# A nanobody against a lactococcin 972 family bacteriocin

Our target is a lactococcin 972 family bacteriocin from Weissella viridescens.

Target sequence: MDSDMKKLLLATTVLGGMLALGTVQASAATIDINDSTPGVQSLYFDKDNNLAGASSKNLFERASACGSADIAKNKTPQLAGAVNYANGRWVYYTDHNNYLNGYKWGHSNYTQRKLSHSSSARVGGTLRSASARAEQQSQAVAKAKGSFTPSIDNGSR

Starting nanobody, numbered sequentially along the chain: QVQLQESGGGLVQAGGSLRLSCAASGNVSSIKLTGWYRQAPGKERELVASINFEDFISYADSVKGRFTISRDNAKNTVYLQMNSLKPEDTAVYYCAAIAGGGPFYGLIPEEEYDYWGQGTQVTVSS

Modelled complex:
């Protein structure tokens, strides 16, 4: 099997938020976690969209290794990433970024194939949440200035 | 409910050292992450160092190699040892904690912190 062909096909797969932008297909960090029903998962990004922390050590180390090249080199990259679980896909990104004042739209979108679930996005002091049934995507977006914290949970109604 | 009390601030010459203490009381078993923030005049508050309940430690780049965070569980106290101090380190230093939720790894944004101390002034003169 040609691994370059598989990488090309993955590179043409667009994150939900990147489709909303409709202009530039960016290489996004993608993390695979072999867990079908993870608990609460969160990533923490600072006001400049740099990875700052996570809800588990494994998630933090994987996210640090995966996304640092694009973000660190540019200092002003558009944040985008995904985490694949055994039964779900979590997509997070920012758009409408104003790097002078830290304003952004922070998105946290999650599909879980077996369970009802939820996602949330916090930007600064603004928190927004969404829930969905199995196989439907929950879509949360917060519009504010500051740090960005996307989160997901399983087992929400 | 958690209460945090800082101590150890003061005036020190550049190149000197200070050790800050953050004593926790109340429902201390609920604490998942303790951090030190600082705020210089006219600047935004910034996280300096943090330690979670599993002893995962994170430092801001500006203090890495000079500051050391540690915890004494018997005293419910978190310390910040500050060495090789510079005038740029002059600030009010705040202890802060997250109780519940978690766990937390890394330099967690200030909006996530539940409890804050009153702050202690550190002044570094040249």
């Amino acid at each position: 099997m040609d691994s370059d062909m598989k990488k090309l096909l993955l590179a043409t797969t667009v994150l939900g938020g990147m489709l909303a932008l409709g202009t530039v297909q960016a290489s996004a960090a993608t993390i695979d976690i072999n867990d079908s029903t993870p608990g609460v998962q969160s990533l923490y990004f600072d006001k400049d969209n740099n990875l700052a922390g996570a809800s588990s050590k494994n998630l933090f180390e994987r996210a640090s290794a995966c996304g640092s090249a694009d973000i660190a080199k540019n200092k002003t990259p558009q944040l985008a990433g995904a985490v694949n679980y055994a039964n779900g896909r979590w997509v997070y990104y920012t758009d409408h970024n104003n790097y002078l004042n830290g304003y952004k739209w922070g998105h946290s979108n999650y599909t879980q194939r077996k369970l009802s679930h939820s996602s949330s996005a916090r930007v600064g002091g603004t928190l927004r949440s969404a829930s969905a049934r199995a196989e439907q995507q929950s879509q949360a977006v917060a519009k504010a200035k500051g740090s960005f914290t996307p989160s997901i949970d399983n087992g929400s109604r | 409910q958690v209460q945090l009390q800082e101590s150890g601030g003061g005036l020190v010459q550049a190149g000197g050292s200070l050790r800050l203490s953050c004593a926790a009381s109340g429902n201390v078993s609920s604490i998942k992450l303790t951090g030190w923030y600082r705020q210089a005049p006219g600047k935004e508050r910034e996280l300096v160092a943090s330690i979670n309940f599993e002893d995962f430690i994170s430092y801001a780049d500006s203090v890495k190699g000079r500051f050391t965070i540690s915890r004494d569980n018997a005293k419910n106290t978190v310390y910040l040892q500050m060495n090789s101090l510079k005038p740029e380190d002059t600030a009010v230093y705040y202890c802060a904690a997250i109780a519940g939720g978690g766990p937390f790894y890394g330099l967690i944004p200030e909006e996530e912190y539940d409890y804050w101390g009153q702050g202690t002034q550190v002044t570094v003169s040249s």

All structures and binding effects here are computed rather than measured, so they may be mistaken.

## The CDR3 loop at target Ala52 and Tyr44

We begin in the binder's CDR3 loop with Gly106Leu, which is predicted to bind much more weakly than the starting design, our reference. The glycine only grazes target Ala52, Gly53 and Phe60, and with leucine the binder has no reliable placement. Perhaps there is too little room for a side chain here. We keep the glycine.

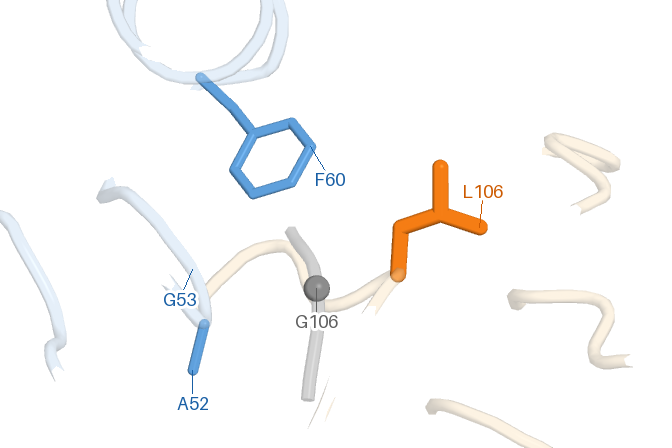
Gly106Leu beside target Ala52, Gly53 and Phe60, with the old side chain in gray, the new one in orange and target residues in blue. Here and below, any dashes link polar atoms that lie close in one sampled model; a bond that most other predictions lack is treated as absent in the text.

Further along the loop, Pro109Gly ranks higher. Proline rests against target Tyr44 and Ser147, whereas glycine hydrogen-bonds to Tyr44 through its backbone. The neighbors adjust too: binder Phe104 leaves Tyr44, and binder Pro103 settles against target Tyr44, Ala54 and Thr149. Removing proline's ring frees a backbone NH and adds flexibility, which may let the loop seat better. This candidate becomes the reference.

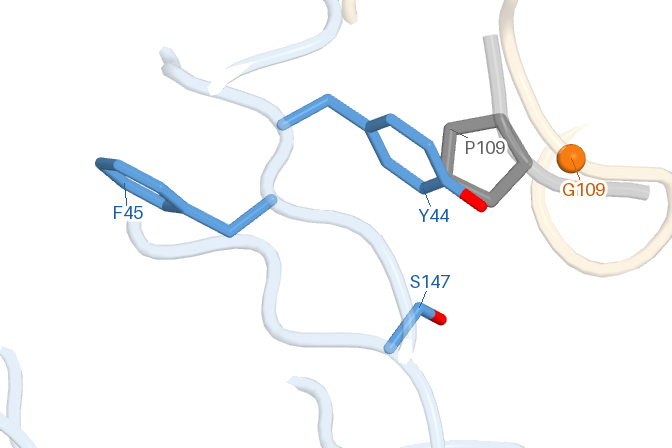
Pro109Gly with target Tyr44, Phe45 and Ser147.

Back at position 106, the predicted effect of Gly106Lys is strongly negative. Glycine's light contact with target Ala52, Gly53 and Phe60 again gives way to an uncertain pose. Since a hydrophobic and a charged side chain fare alike, the likely issue is space, or a backbone shape that favors glycine. The reference stands.

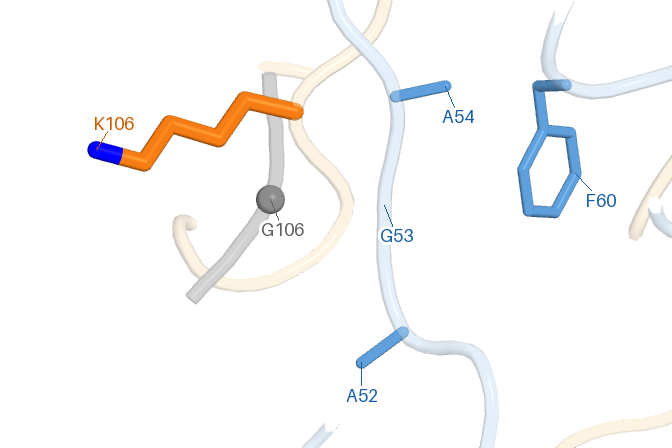
Gly106Lys with target Ala52, Gly53, Ala54 and Phe60.

## The binder's glutamates near target Tyr44

Now we move toward the end of CDR3, where Glu111Asn ranks about level with the reference. Glutamate lies against target Tyr44 and hydrogen-bonds to both it and Ser147. Asparagine instead meets target Gly124, in a loop, and bonds to its backbone. One polar arrangement seems to compensate for the other, and we stay with Glu111.

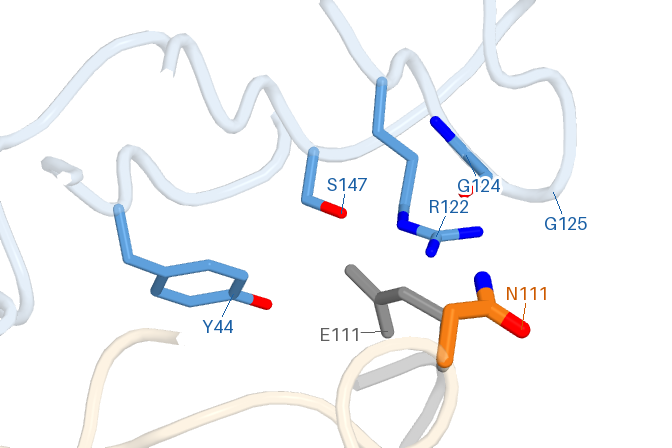
Glu111Asn among target Tyr44, Arg122, Gly124 and Ser147.

Next door, Glu112Leu ranks far lower. This glutamate forms a salt bridge with target Arg122, hydrogen-bonds to Thr149, and sits against Thr149 and Tyr44. Leucine retains only the Tyr44 contact. Binder Pro103 also loses its contacts, while binder Phe104 returns to target Tyr44. A hydrocarbon cannot replace a carboxylate's polar interactions, which plausibly accounts for much of the drop. Glu112 stays.

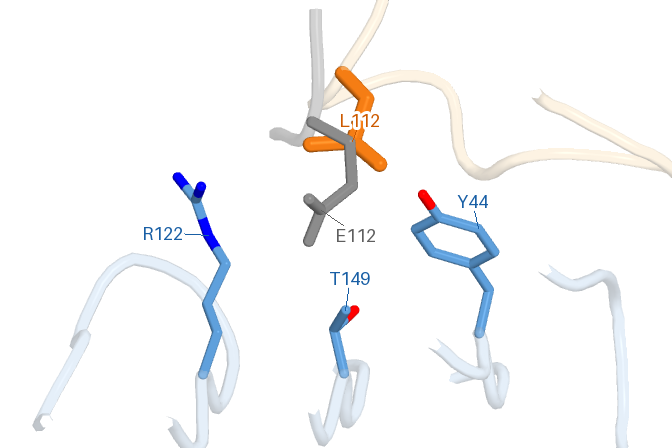
Glu112Leu with target Tyr44, Arg122 and Thr149.

## Along the target strand from Ala52 to Ala54

Our next candidate, Phe104Ser, is predicted to bind more tightly. Phenylalanine pairs its backbone with that of target Ala54 and leans on Ser55. Serine keeps the hydrogen bond and gives up the Ser55 contact, so the contacts alone don't explain the gain. A small polar residue may simply be easier to accommodate. The reference now carries Pro109Gly + Phe104Ser.

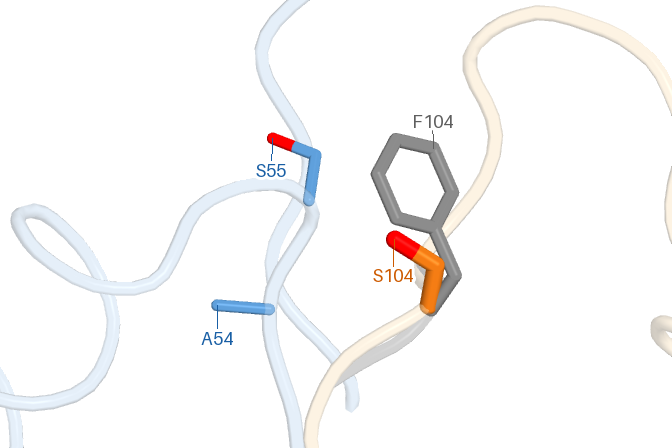
Phe104Ser beside target Ala54 and Ser55.

With Leu107Met, the predicted effect is essentially neutral. Both residues make the same main-chain hydrogen bond to the backbone of target Ala52. That kind of bond uses no side-chain atoms, which may be why the swap matters so little. We retain leucine.

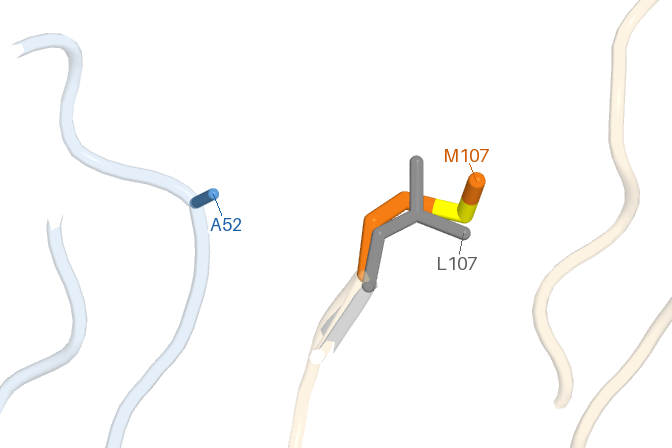
Leu107Met beside target Ala52.

Then comes Tyr105Ser, predicted to bind far more weakly. Tyrosine bonds backbone to backbone with target Ala54 and spreads across Ser55, Ser56 and the helical residues Lys57 and Phe60. Serine preserves the Ala54 bond and adds a bond to the Lys57 backbone, but its packing shrinks to Phe60.

Elsewhere, binder Glu54 and Ser104 gain hydrogen bonds to the target backbone, and binder Phe56 meets target Lys57. Notice that these additions apparently cannot make up for the ring's broad surface. We keep the tyrosine.

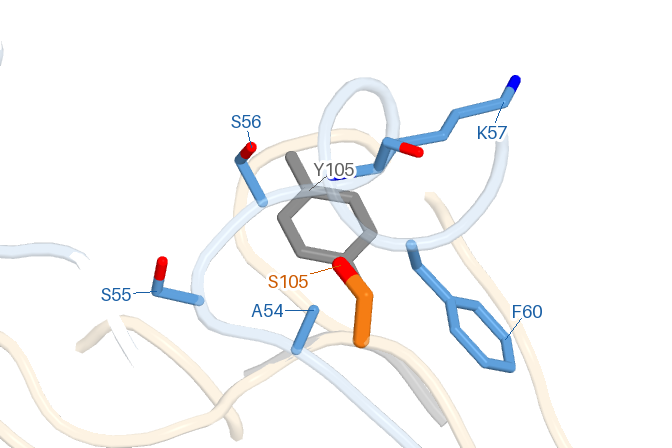
Tyr105Ser with target Ala54, Ser55, Ser56, Lys57 and Phe60.

Leu107Ile leaves the ranking about where it is. The backbone pairing with target Ala52 survives moving the side chain's branch point. Position 107 thus seems tolerant, at least among hydrophobic residues of similar size, and the reference is unchanged.

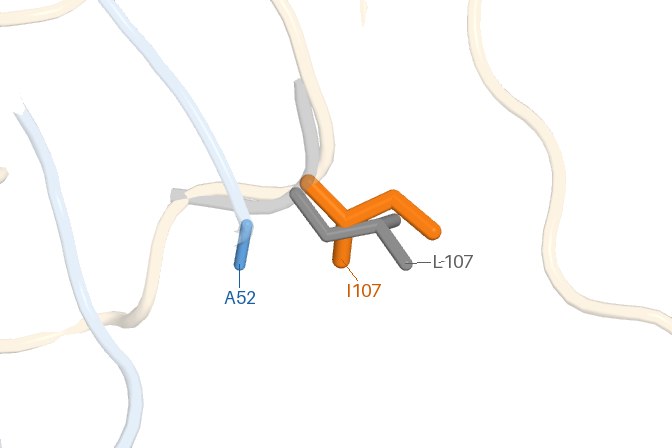
Leu107Ile next to target Ala52.

For Tyr105Arg, the predicted effect is large and negative. Where tyrosine covers the target from Ser55 to Lys57 and reaches Phe60, the arginine candidate cannot be placed with confidence, so we have no new contacts to trust. A positive charge near target Lys57 could be unfavorable, though losing the ring may be enough. We set this edit aside.

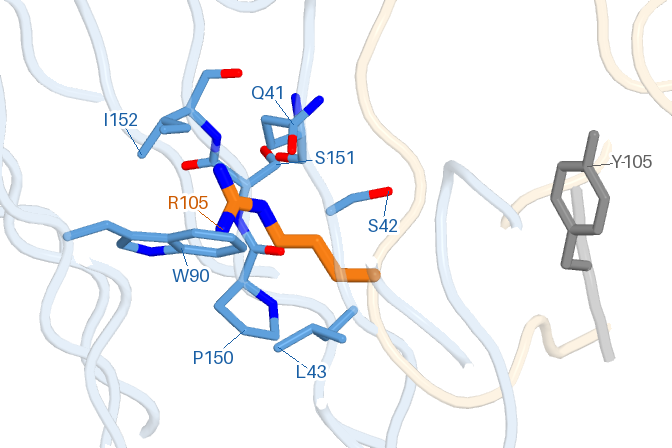
Tyr105Arg, with the variant laid onto the earlier design's pose and target Gln41, Ser42, Leu43, Trp90, Pro150, Ser151 and Ile152 drawn.

## Across the target from Tyr44 to Phe60

Returning to position 109, we find that Gly109Trp ranks much lower. Tryptophan trades glycine's backbone hydrogen bond to target Tyr44 for contact with Tyr44, Phe45, Ala52 and Ser147, and binder Phe56 gains target Lys57 and Glu61. But binder Pro103 comes away from target Ala54 and Thr149, and binder Ser104 loses its backbone pairing with Ala54. The bulky ring appears to make its contacts at the expense of the rest of the loop. Glycine stays.

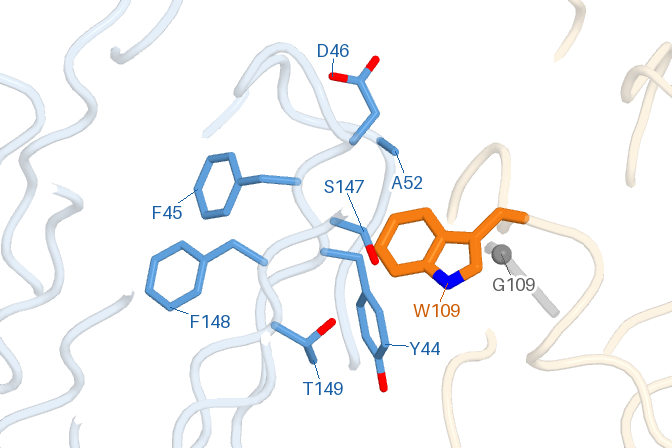
Gly109Trp among target Tyr44, Phe45, Ala52, Ser147 and Thr149.

The Ser104Tyr candidate is predicted to bind more weakly. Tyrosine keeps serine's backbone bond to target Ala54 and restores contact with Ser55, while binder Tyr105 gains packing against Ala54. Again, the contacts don't explain the ranking. Still, both aromatic residues trail serine here, suggesting that a ring costs more than it contributes. We carry serine forward.

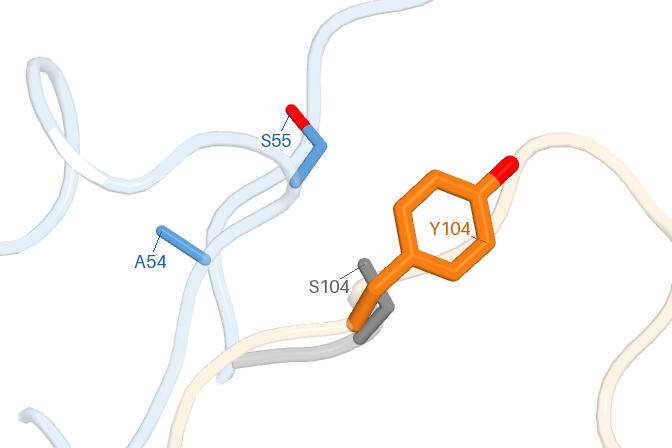
Ser104Tyr beside target Ala54 and Ser55.

Gly109Thr has a strongly negative predicted effect. Threonine still hydrogen-bonds to target Tyr44, in place of glycine's backbone bond, and the backbone of binder Gly101 gains a bond to target Ser42. However, binder Glu111 loses its hold on Tyr44, and binder Ile108 parts from target Gly53. With proline, tryptophan and threonine all behind glycine, we can infer that the loop fits best without a side chain here. The reference holds.

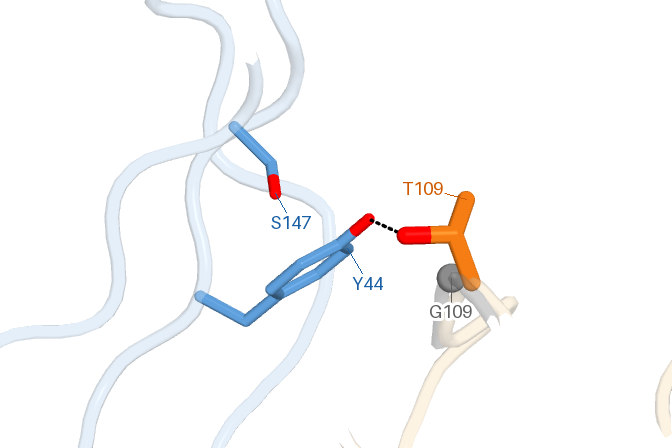
Gly109Thr with target Tyr44 and Ser147.

One residue earlier, Ile108Gln ranks lower. Isoleucine nestles against target Tyr44 and Gly53, while glutamine only brushes Tyr44. Binder Gly109 and Glu111 also lose their hydrogen bonds to that tyrosine. New contacts appear, from binder Gly101 and Pro103 to target Ser42 and from binder Leu107 to Tyr44, but seem not to compensate. Isoleucine's hydrophobic packing probably steadies its neighbors, and we keep it.

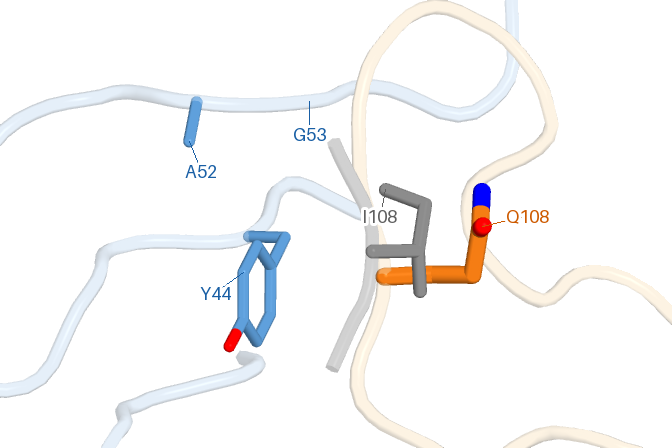
Ile108Gln with target Tyr44, Ala52 and Gly53.

With Tyr105Met, the nanobody is predicted to bind more weakly. Methionine preserves the backbone bond to target Ala54 and the packing against Ser56, Lys57 and Phe60. It loses Ser55, although binder Ser104 now bonds to that residue's backbone. The penalty is milder than with serine or arginine, as we might expect if a long, uncharged side chain partly substitutes for the ring. Tyrosine remains.

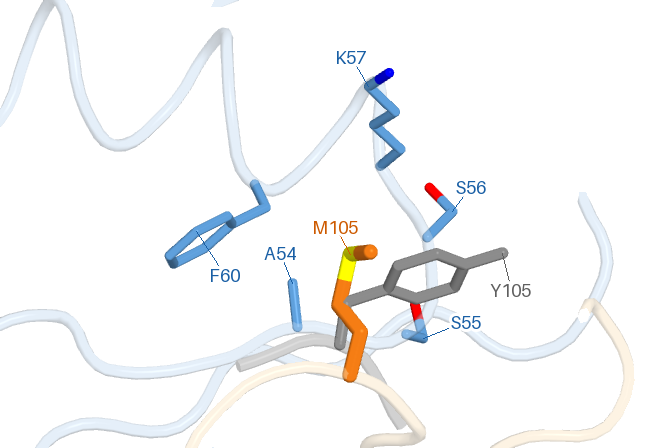
Tyr105Met with target Ala54, Ser55, Ser56, Lys57 and Phe60.

## The interface as a whole

The best design overall is Phe104Ser + Pro109Gly. It ranks far higher than the start, and its interface is predicted with confidence.

Its sequence: QVQLQESGGGLVQAGGSLRLSCAASGNVSSIKLTGWYRQAPGKERELVASINFEDFISYADSVKGRFTISRDNAKNTVYLQMNSLKPEDTAVYYCAAIAGGGPSYGLIGEEEYDYWGQGTQVTVSS

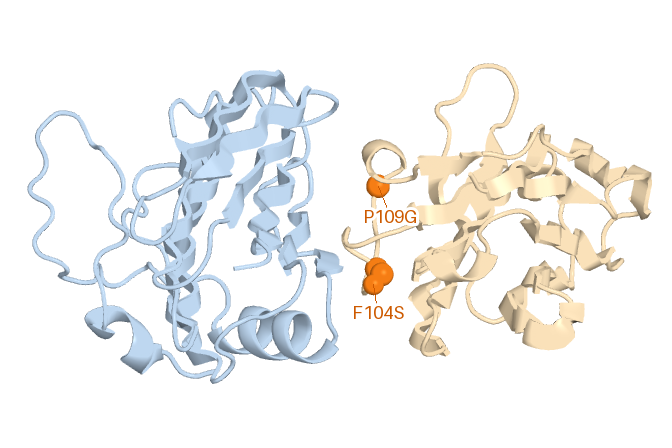
The whole final complex, with the target in pale blue, the binder in pale orange and the Phe104Ser + Pro109Gly changes as orange spheres.

So what does this target want? The predictions favor a CDR3 loop whose backbone pairs with target Ala52 and Ala54 through binder positions 104, 105 and 107. They favor tyrosine at 105 to cover the patch from target Ser55 to Phe60, hydrophobic isoleucine at 108 against target Tyr44, and glutamate at 112 facing target Arg122 and Thr149. Binder Pro103 and, from CDR2, Phe56 add packing, though no edit tests them.

The predictions also favor keeping parts of the binder small, with glycine at 106 and 109 and serine at 104. There is some freedom at 107, among similar hydrophobic residues, and at 111, between glutamate and asparagine. They disfavor side chains at those glycines, an aromatic ring at 104, a polar replacement at 108, and giving up the ring at 105 or the carboxylate at 112, even when new contacts appear in exchange.